Mutating a minibinder against a death-on-curing family toxin

The target was a death-on-curing family toxin from a type II toxin-antitoxin system of a Gemmatimonadota bacterium. Its binding site was a mostly helical surface, with hydrophobic side chains flanked by charged ones.

Target sequence: MLGVRDADALEAVLVRARQKWHYDADADLAGLAAAYGFGLATAHPFNDGNKRIALLTMAVFLGLNGKALDATEPELVQVITALAAGSLKEPQLAAWVRDHMVRLSL

Starting 65-residue minibinder: MTDLAFFLKVLRVARDDDDDDDDGVEKLLNIFVKAVKKAPLTEDIEEKIEILEEIVKRFYEIFDF

Predicted starting complex, target first:
Amino acid sequence: MLGVRDADALEAVLVRARQKWHYDADADLAGLAAAYGFGLATAHPFNDGNKRIALLTMAVFLGLNGKALDATEPELVQVITALAAGSLKEPQLAAWVRDHMVRLSL
Amino acid sequence: MTDLAFFLKVLRVARDDDDDDDDGVEKLLNIFVKAVKKAPLTEDIEEKIEILEEIVKRFYEIFDF
């Protein structure tokens, strides 16, 4: 019962984000991060850890672009819980990322 | 905030009550740190998308087993 992966769902999430960059004139770093996070959290391409993977993917993408999220651990829990529960949608996630995005210090 | 501190916070938050596998978390941390250190400083987001896709597919391999 466990262990079955949905590689097509994962690929669809990745393709959608790339297409957003190419075709959405308003696409920005926060919007792309939200596309990855929302897509992974809702498409469930992994049997376990989809919430974990969604947040981590957003963090990695922002980090590759020199950004981090200025949020406490409880704030991060709140956001990914709402995302997984379906009460936070992609535009709201993008707005949240924009409001919390800061330069990654290294 | 350093990249390491930010990444560790994210991992702590993403961790469930599931007792699986601190090895997967450590592998993910290593992947993140290496990717950020290697990231080009350019504004070429297409290149960053390509790098991210490779990383996410590594997450898939890690969490699939």
């Amino acid at each position: 019962m466990l262990g079955v992966r949905d590689a097509d769902a994962l690929e669809a999430v990745l393709v959608r984000a790339r297409q957003k960059w190419h075709y959405d004139a308003d696409a920005d770093l926060a919007g792309l991060a939200a596309a990855y996070g929302f897509g992974l959290a809702t498409a469930h391409p992994f049997n376990d850890g989809n919430k974990r993977i969604a947040l981590l993917t957003m963090a990695v993408f922002l980090g590759l672009n020199g950004k981090a999220l200025d949020a406490t651990e409880p704030e991060l829990v709140q956001v990914i819980t709402a995302l997984a529960a379906g009460s936070l949608k992609e535009p709201q996630l993008a707005a949240w990322v924009r409001d919390h995005m800061v330069r990654l210090s290294l | 905030m350093t990249d390491l501190a930010f990444f560790l916070k994210v991992l702590r938050v993403a961790r469930d009550d599931d007792d699986d596998d601190d090895d997967g978390v450590e592998k993910l941390l290593n992947i993140f740190v290496k990717a950020v250190k290697k990231a080009p400083l350019t504004e070429d987001i297409e290149e960053k998308i390509e790098i991210l896709e490779e990383i996410v597919k590594r997450f898939y391999e890690i969490f699939d087993f």

The binder met this site with three helices. Each step added mutations to the best design so far and was judged against it, and only improvements were carried forward. Every structure and binding outcome described here was computed, not measured.

1. With R12G, K48R and L52I, predicted affinity decreased. In binder helix 1, Gly12 gave up the arginine's salt bridge to target Glu73. In helix 3, Arg48 and Ile52 kept their predecessors' partners, while Glu50 lost its salt bridge to target Arg18. Beta-branched isoleucine may have fitted less well against target Tyr36, Thr57, Val60 and Phe61, but no mutation was tested alone.

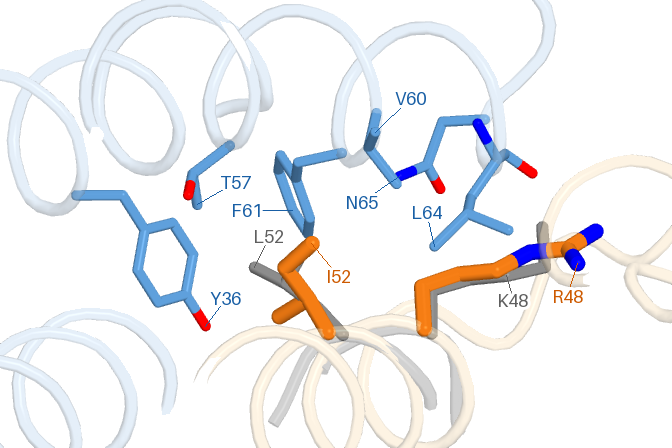
L52I and K48R near target Tyr36, Val60, Phe61 and Leu64, with old side chains in gray, new ones in orange and target residues in blue. Dashes in these pictures mark polar contacts in a single prediction; the text follows the consensus of the predictions, so the two can differ.

2. D3E and Y60H left computed binding about the same. The binder's Glu3 stayed against target Leu104 but lost Leu106, and position 60 in helix 3 traded target Phe46 for Val4. Neither lost contact appeared essential, and the starting design was retained.

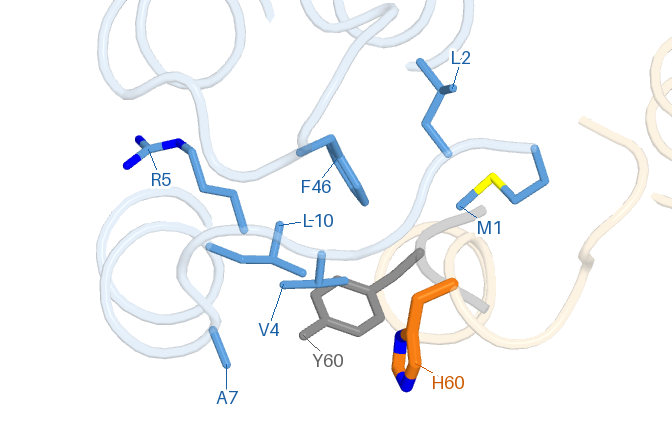
Y60H beside target Val4, Leu10 and Phe46.

3. R12N, Y60D and D64S made no appreciable difference to predicted affinity. The binder's Asn12 only grazed target Glu73, Asp60 hydrogen-bonded to the backbone of target Val4, and loop position 64 still had no lasting partner. The salt bridge from binder Arg12 was therefore probably dispensable, unless the new contacts offset its loss.

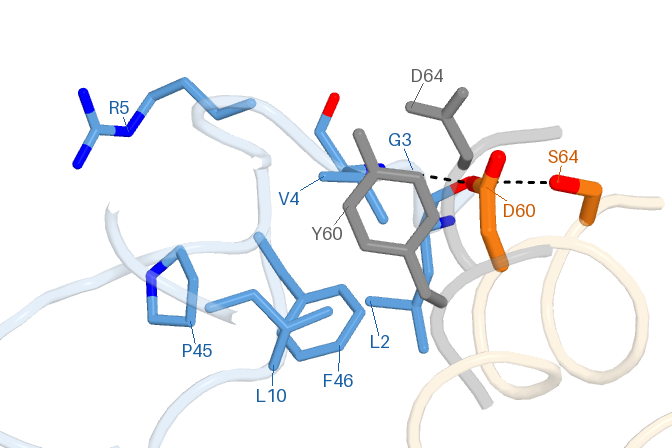
Y60D and D64S with target Gly3, Val4 and Phe46.

4. F6Y and K48Y were strongly disfavored by the calculation. The binder's Phe6 had rested against target Ala59, Ala68, Leu69 and Leu104, and its Lys48 had hydrogen-bonded to the backbone of target Leu64. The mutant could not be placed reliably on the target, so there were no new contacts to explain the loss or show which tyrosine mattered.

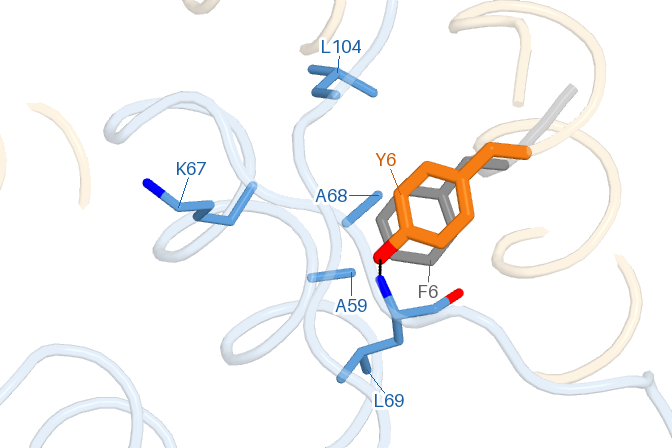
F6Y among target Ala59, Ala68, Leu69 and Leu104.

5. After I45A, I49F and Y60W, the modelled interface was about as good as before. In binder helix 3, Ala45 kept target Trp21 but lost Leu29 and Phe61, whereas the larger Phe49 added target Tyr36. The binder's Trp60 lay against target Asp6 and Leu10 instead of Phe46. Gains and losses may have cancelled.

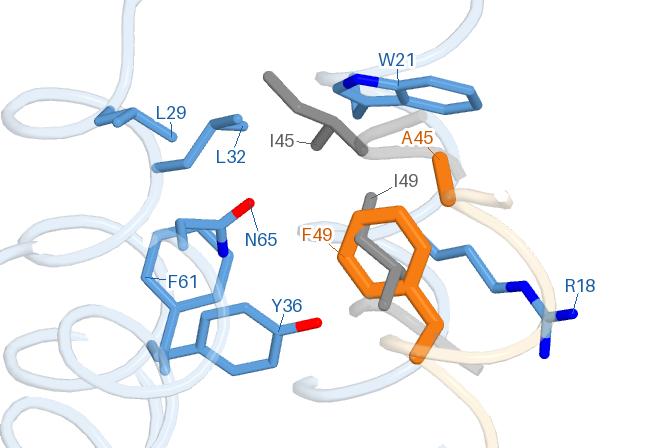
I49F and I45A near target Trp21, Leu29, Tyr36 and Phe61.

6. D16G, K57L and D64Q produced little change in computed binding. The binder's Gln64 reached target Gly3, but its position 16 still lacked a stable contact, and Leu57, like the lysine before it, only skimmed the target. These positions seemed peripheral.

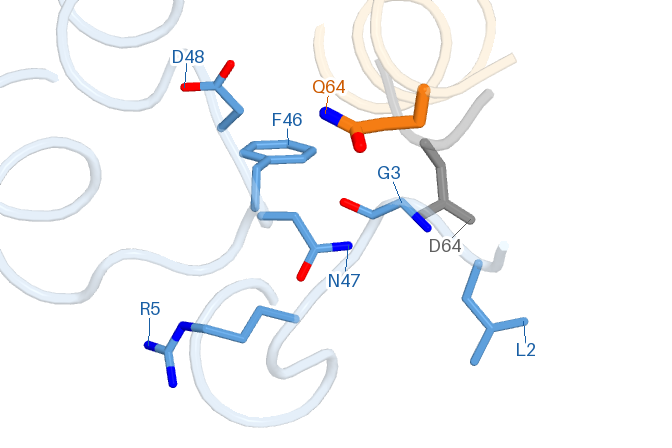
D64Q alongside target Leu2, Gly3 and Arg5.

7. Predicted affinity held roughly level with E50D and D64L. The binder's shorter Asp50 preserved the salt bridge to target Arg18, and its Leu64 settled against target Gly3 and Val4. Extra contact from this terminal loop apparently added little, and the starting sequence remained the best design so far.

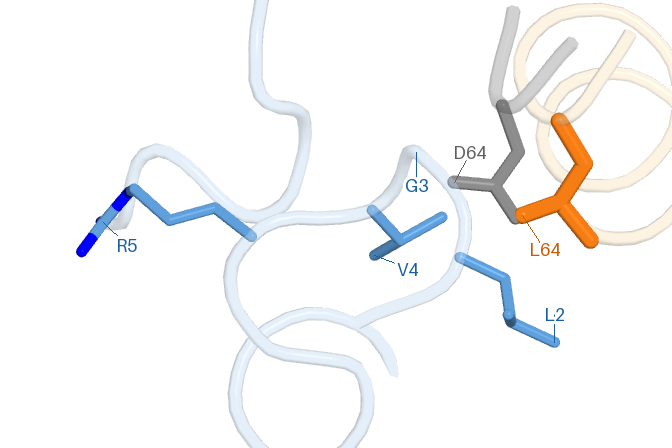
D64L next to target Gly3 and Val4.

8. F32Y, I45M and I49M improved the modelled interface, and all three were carried forward. The binder's Met49 kept target Arg18 and Trp21 and added Leu32 and Tyr36. Its Met45 held target Trp21 and Phe61 but lost Leu29, while Tyr32 in helix 2 stayed on target Val60. Flexible, unbranched methionine may have followed this aromatic patch better than isoleucine, although the mutations were not separated. The gain came despite binder Glu50 losing its salt bridge.

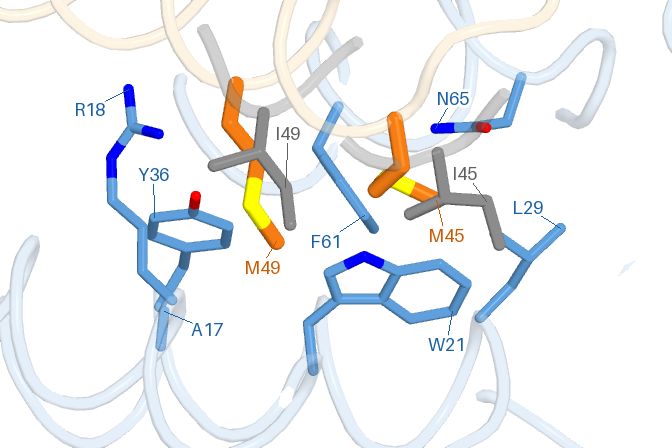
I49M and I45M with target Arg18, Trp21, Tyr36 and Phe61.

9. With M1S, F6E and K9R, computed binding went up, giving a new best design so far. In binder helix 1, Arg9 kept the lysine's hydrogen bond to the backbone of target Ala71 and added a salt bridge to Asp70. That pairing may have outweighed two apparent costs: binder Glu6 brought a like charge close to the same aspartate, and Ser1 lost the backbone hydrogen bonding to target Ser105.

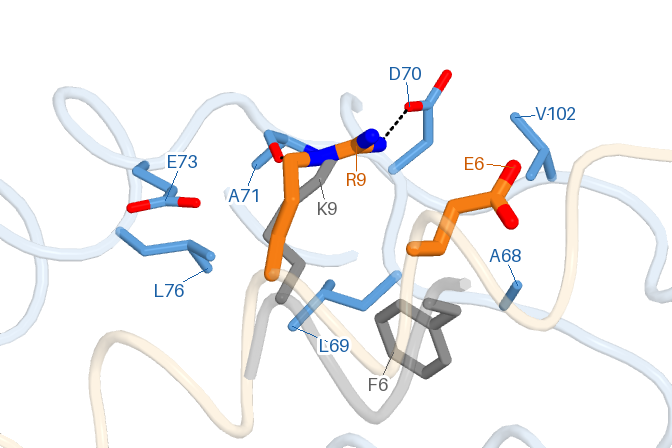
F6E and K9R beside target Ala68, Asp70, Ala71 and Glu73.

10. V10A, L11V and F63L were predicted to weaken binding greatly. The binder's Val10 had nestled among target Leu55, Leu56, Ala59 and Leu76, whereas Ala10 reached only Glu73 and Leu76. Binder Val11 picked up target Arg52, and position 63 moved from target Leu56 to Ile53. An underfilled hydrophobic patch around binder position 10 was a plausible cause, though not an isolated one.

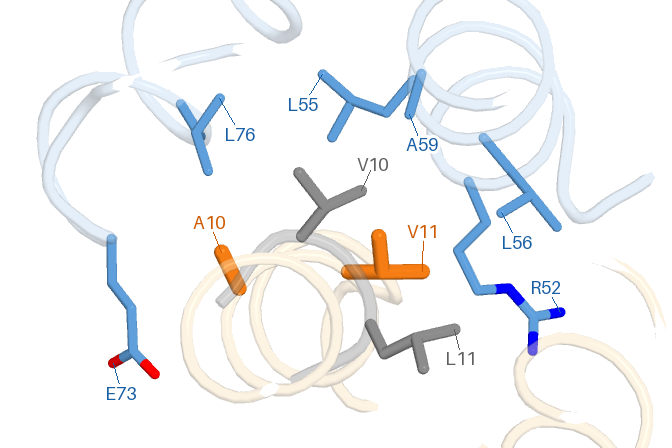
V10A and L11V among target Arg52, Leu55, Leu56 and Leu76.

11. R9F and E53M sharply decreased predicted affinity. The binder's Phe9 lost both the salt bridge to target Asp70 and the hydrogen bond to Ala71. In helix 3, Met53 still touched target Leu14 but could not pair with the charge of Arg18. Both mutations replaced a complementary charge with a nonpolar group, so either could have been responsible.

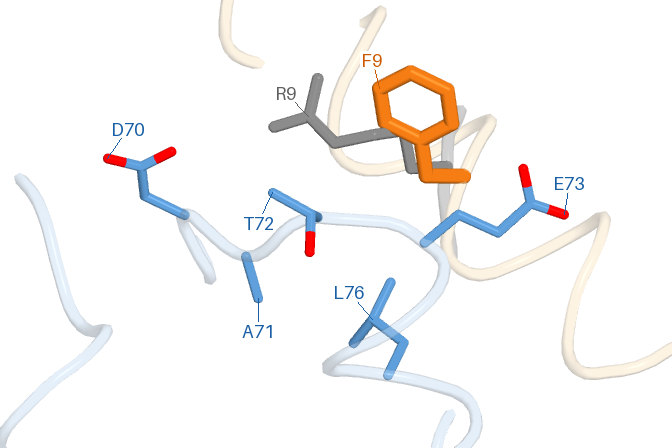
R9F near target Asp70, Ala71 and Glu73.

12. V56I and D64Q were neither favored nor disfavored by the calculation, and were not kept. The binder's Ile56 met target Phe46 and Thr57 just as valine had, and Gln64 found no consistent partner. The added methyl group at position 56 seemed tolerated without being useful.

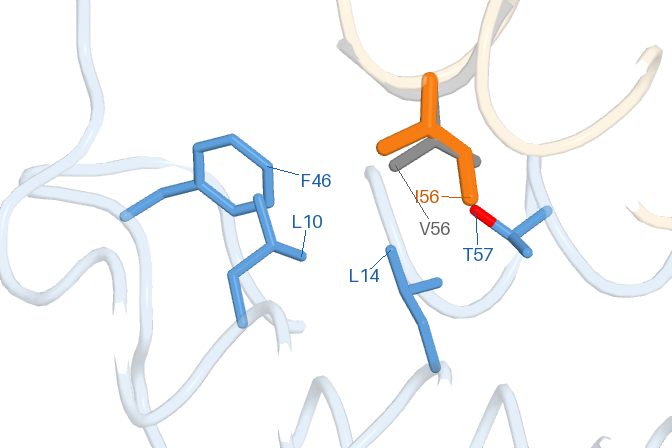
V56I with target Phe46 and Thr57.

13. T2P and E46D increased predicted affinity, and both joined the best design so far. In binder helix 3, Asp46 kept the salt bridge to target Arg18 and gained a hydrogen bond to His22, one that Glu46 had made in the starting design but since lost. The shorter acid may have suited this pair of partners. Binder Pro2 made no stable target contact, though proline could have steadied the start of helix 1.

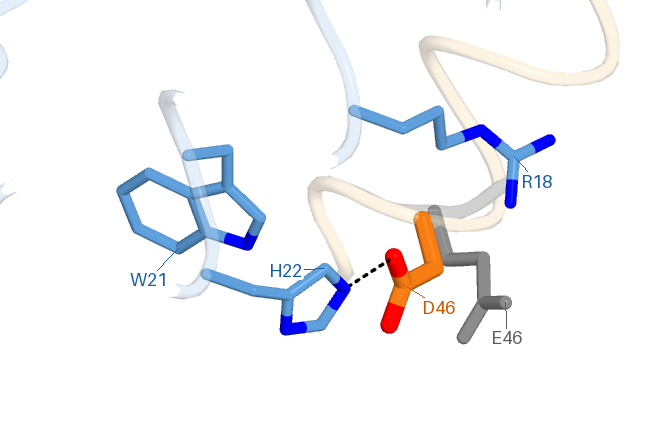
E46D beside target Arg18, Trp21 and His22.

14. With K57W and F59I, the modelled interface deteriorated severely. The binder's Trp57 spread over target Ala7, Leu10, Glu11 and Leu14, while Ile59 lost target Leu56 and Val60 and gained Phe46. The binder shifted on the target, and its Glu6 came away from target Ala68, Leu69 and Asp70. The tryptophan's new contacts evidently did not compensate for the disruption, which either mutation might have caused.

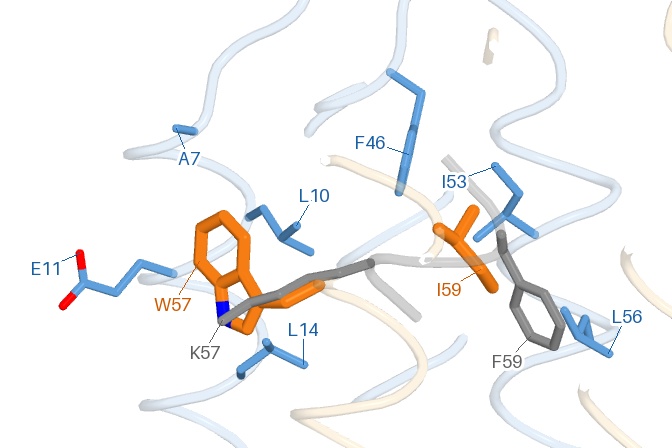
F59I and K57W among target Leu10, Leu14, Phe46, Ile53 and Leu56.

15. L11Q and L52F sent computed binding steeply down. Binder position 11 made only glancing contact with target Leu56 before and after. The binder's Phe52 kept the leucine's target neighbors, Tyr36, Thr57, Val60, Phe61 and Leu64, yet its distant Glu6 lost target Ala68 and Asp70. The local contacts did not explain the drop, though the bulkier ring may have altered how the binder sat.

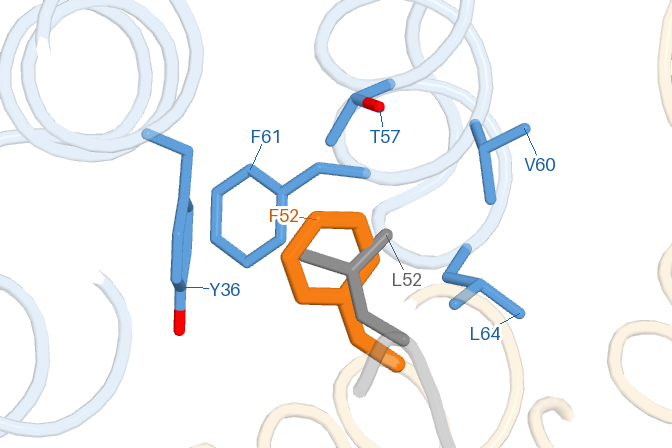
L52F with target Tyr36, Thr57, Val60, Phe61 and Leu64.

16. D19P, G24K and F63L left predicted affinity essentially unchanged and were not retained. Binder positions 19 and 24 had no regular target partners, and Leu63 kept target Ile53 while losing Arg52 and Leu56. This tolerance of F63L suggested that the large loss in step 10 had come mainly from V10A or L11V.

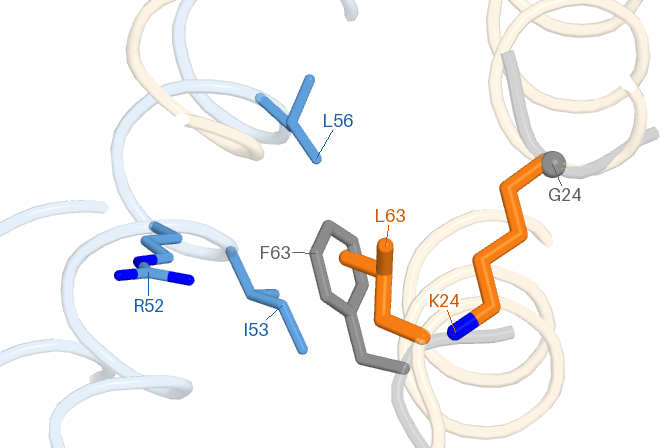
F63L and G24K, shown with target Arg52, Ile53 and Leu56.

17. V56I, F59H and Y60A were predicted to weaken binding substantially. The binder's His59 kept target Ile53 and Leu56 but lost Val60. Its Ala60 touched target Phe46, giving up the tyrosine's contacts with Leu10 and Ile53 and its hydrogen bond to Asn50. V56I and other replacements at position 60 had been tolerated, which pointed to the more polar ring at 59. However, Tyr60 had different partners in the steps that first replaced it, so its removal may also have mattered.

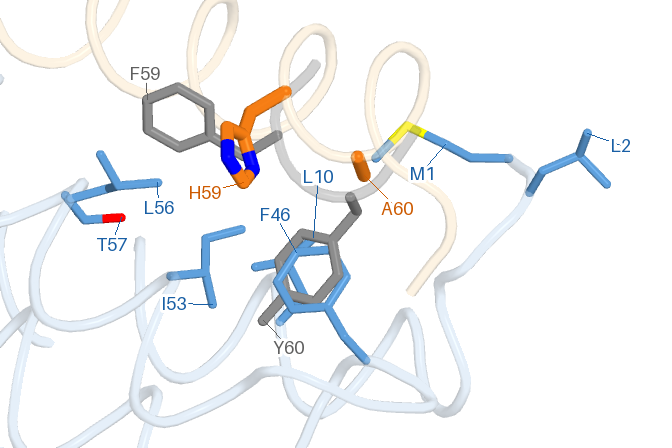
Y60A and F59H near target Leu10, Phe46, Ile53 and Leu56.

The best design overall emerged from step 13 and carried M1S, T2P, F6E, K9R, F32Y, I45M, E46D and I49M. Its predicted binding was far better than that of the starting design, and its interface was modelled with confidence.

Final sequence: SPDLAEFLRVLRVARDDDDDDDDGVEKLLNIYVKAVKKAPLTEDMDEKMEILEEIVKRFYEIFDF

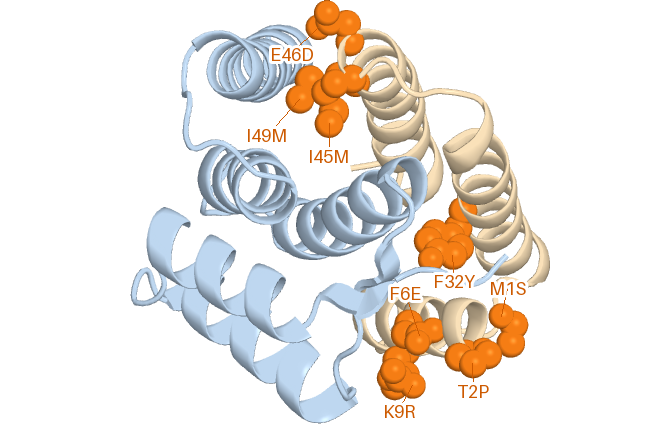
The whole final complex, with the target in pale blue, the binder in pale orange and side chains that differ from the start as orange spheres.

Taken together, the predictions favored a closely fitted hydrophobic center. Binder Val10 covered target Leu55, Leu56, Ala59 and Leu76, binder Leu52 sat among target Tyr36, Thr57, Val60, Phe61 and Leu64, and binder Phe59 spanned target Ile53, Leu56 and Val60. Flexible methionines at binder positions 45 and 49 appeared to suit the aromatic patch around target Trp21. Because mutations always came in groups, these individual roles remained inferences.

Around that center, the calculation favored complementary polar groups: arginine at binder position 9 for target Asp70 and the Ala71 backbone, aspartate at 46 for target Arg18 and His22, and glutamate at 53 for the same arginine. Every improved design also kept binder Lys48 beside target Leu64 and Asn65.

The predictions argued against shrinking binder Val10, putting a beta-branched or aromatic residue at 52, making 59 smaller or more polar, and replacing the charges at 9 and 53 with nonpolar groups. The paired tyrosines at 6 and 48 were also disfavored. New edge contacts from binder positions 57, 60 and 64 brought no computed gain, whereas the favored designs preserved the central side chains and refined the packing and charge pairing around them.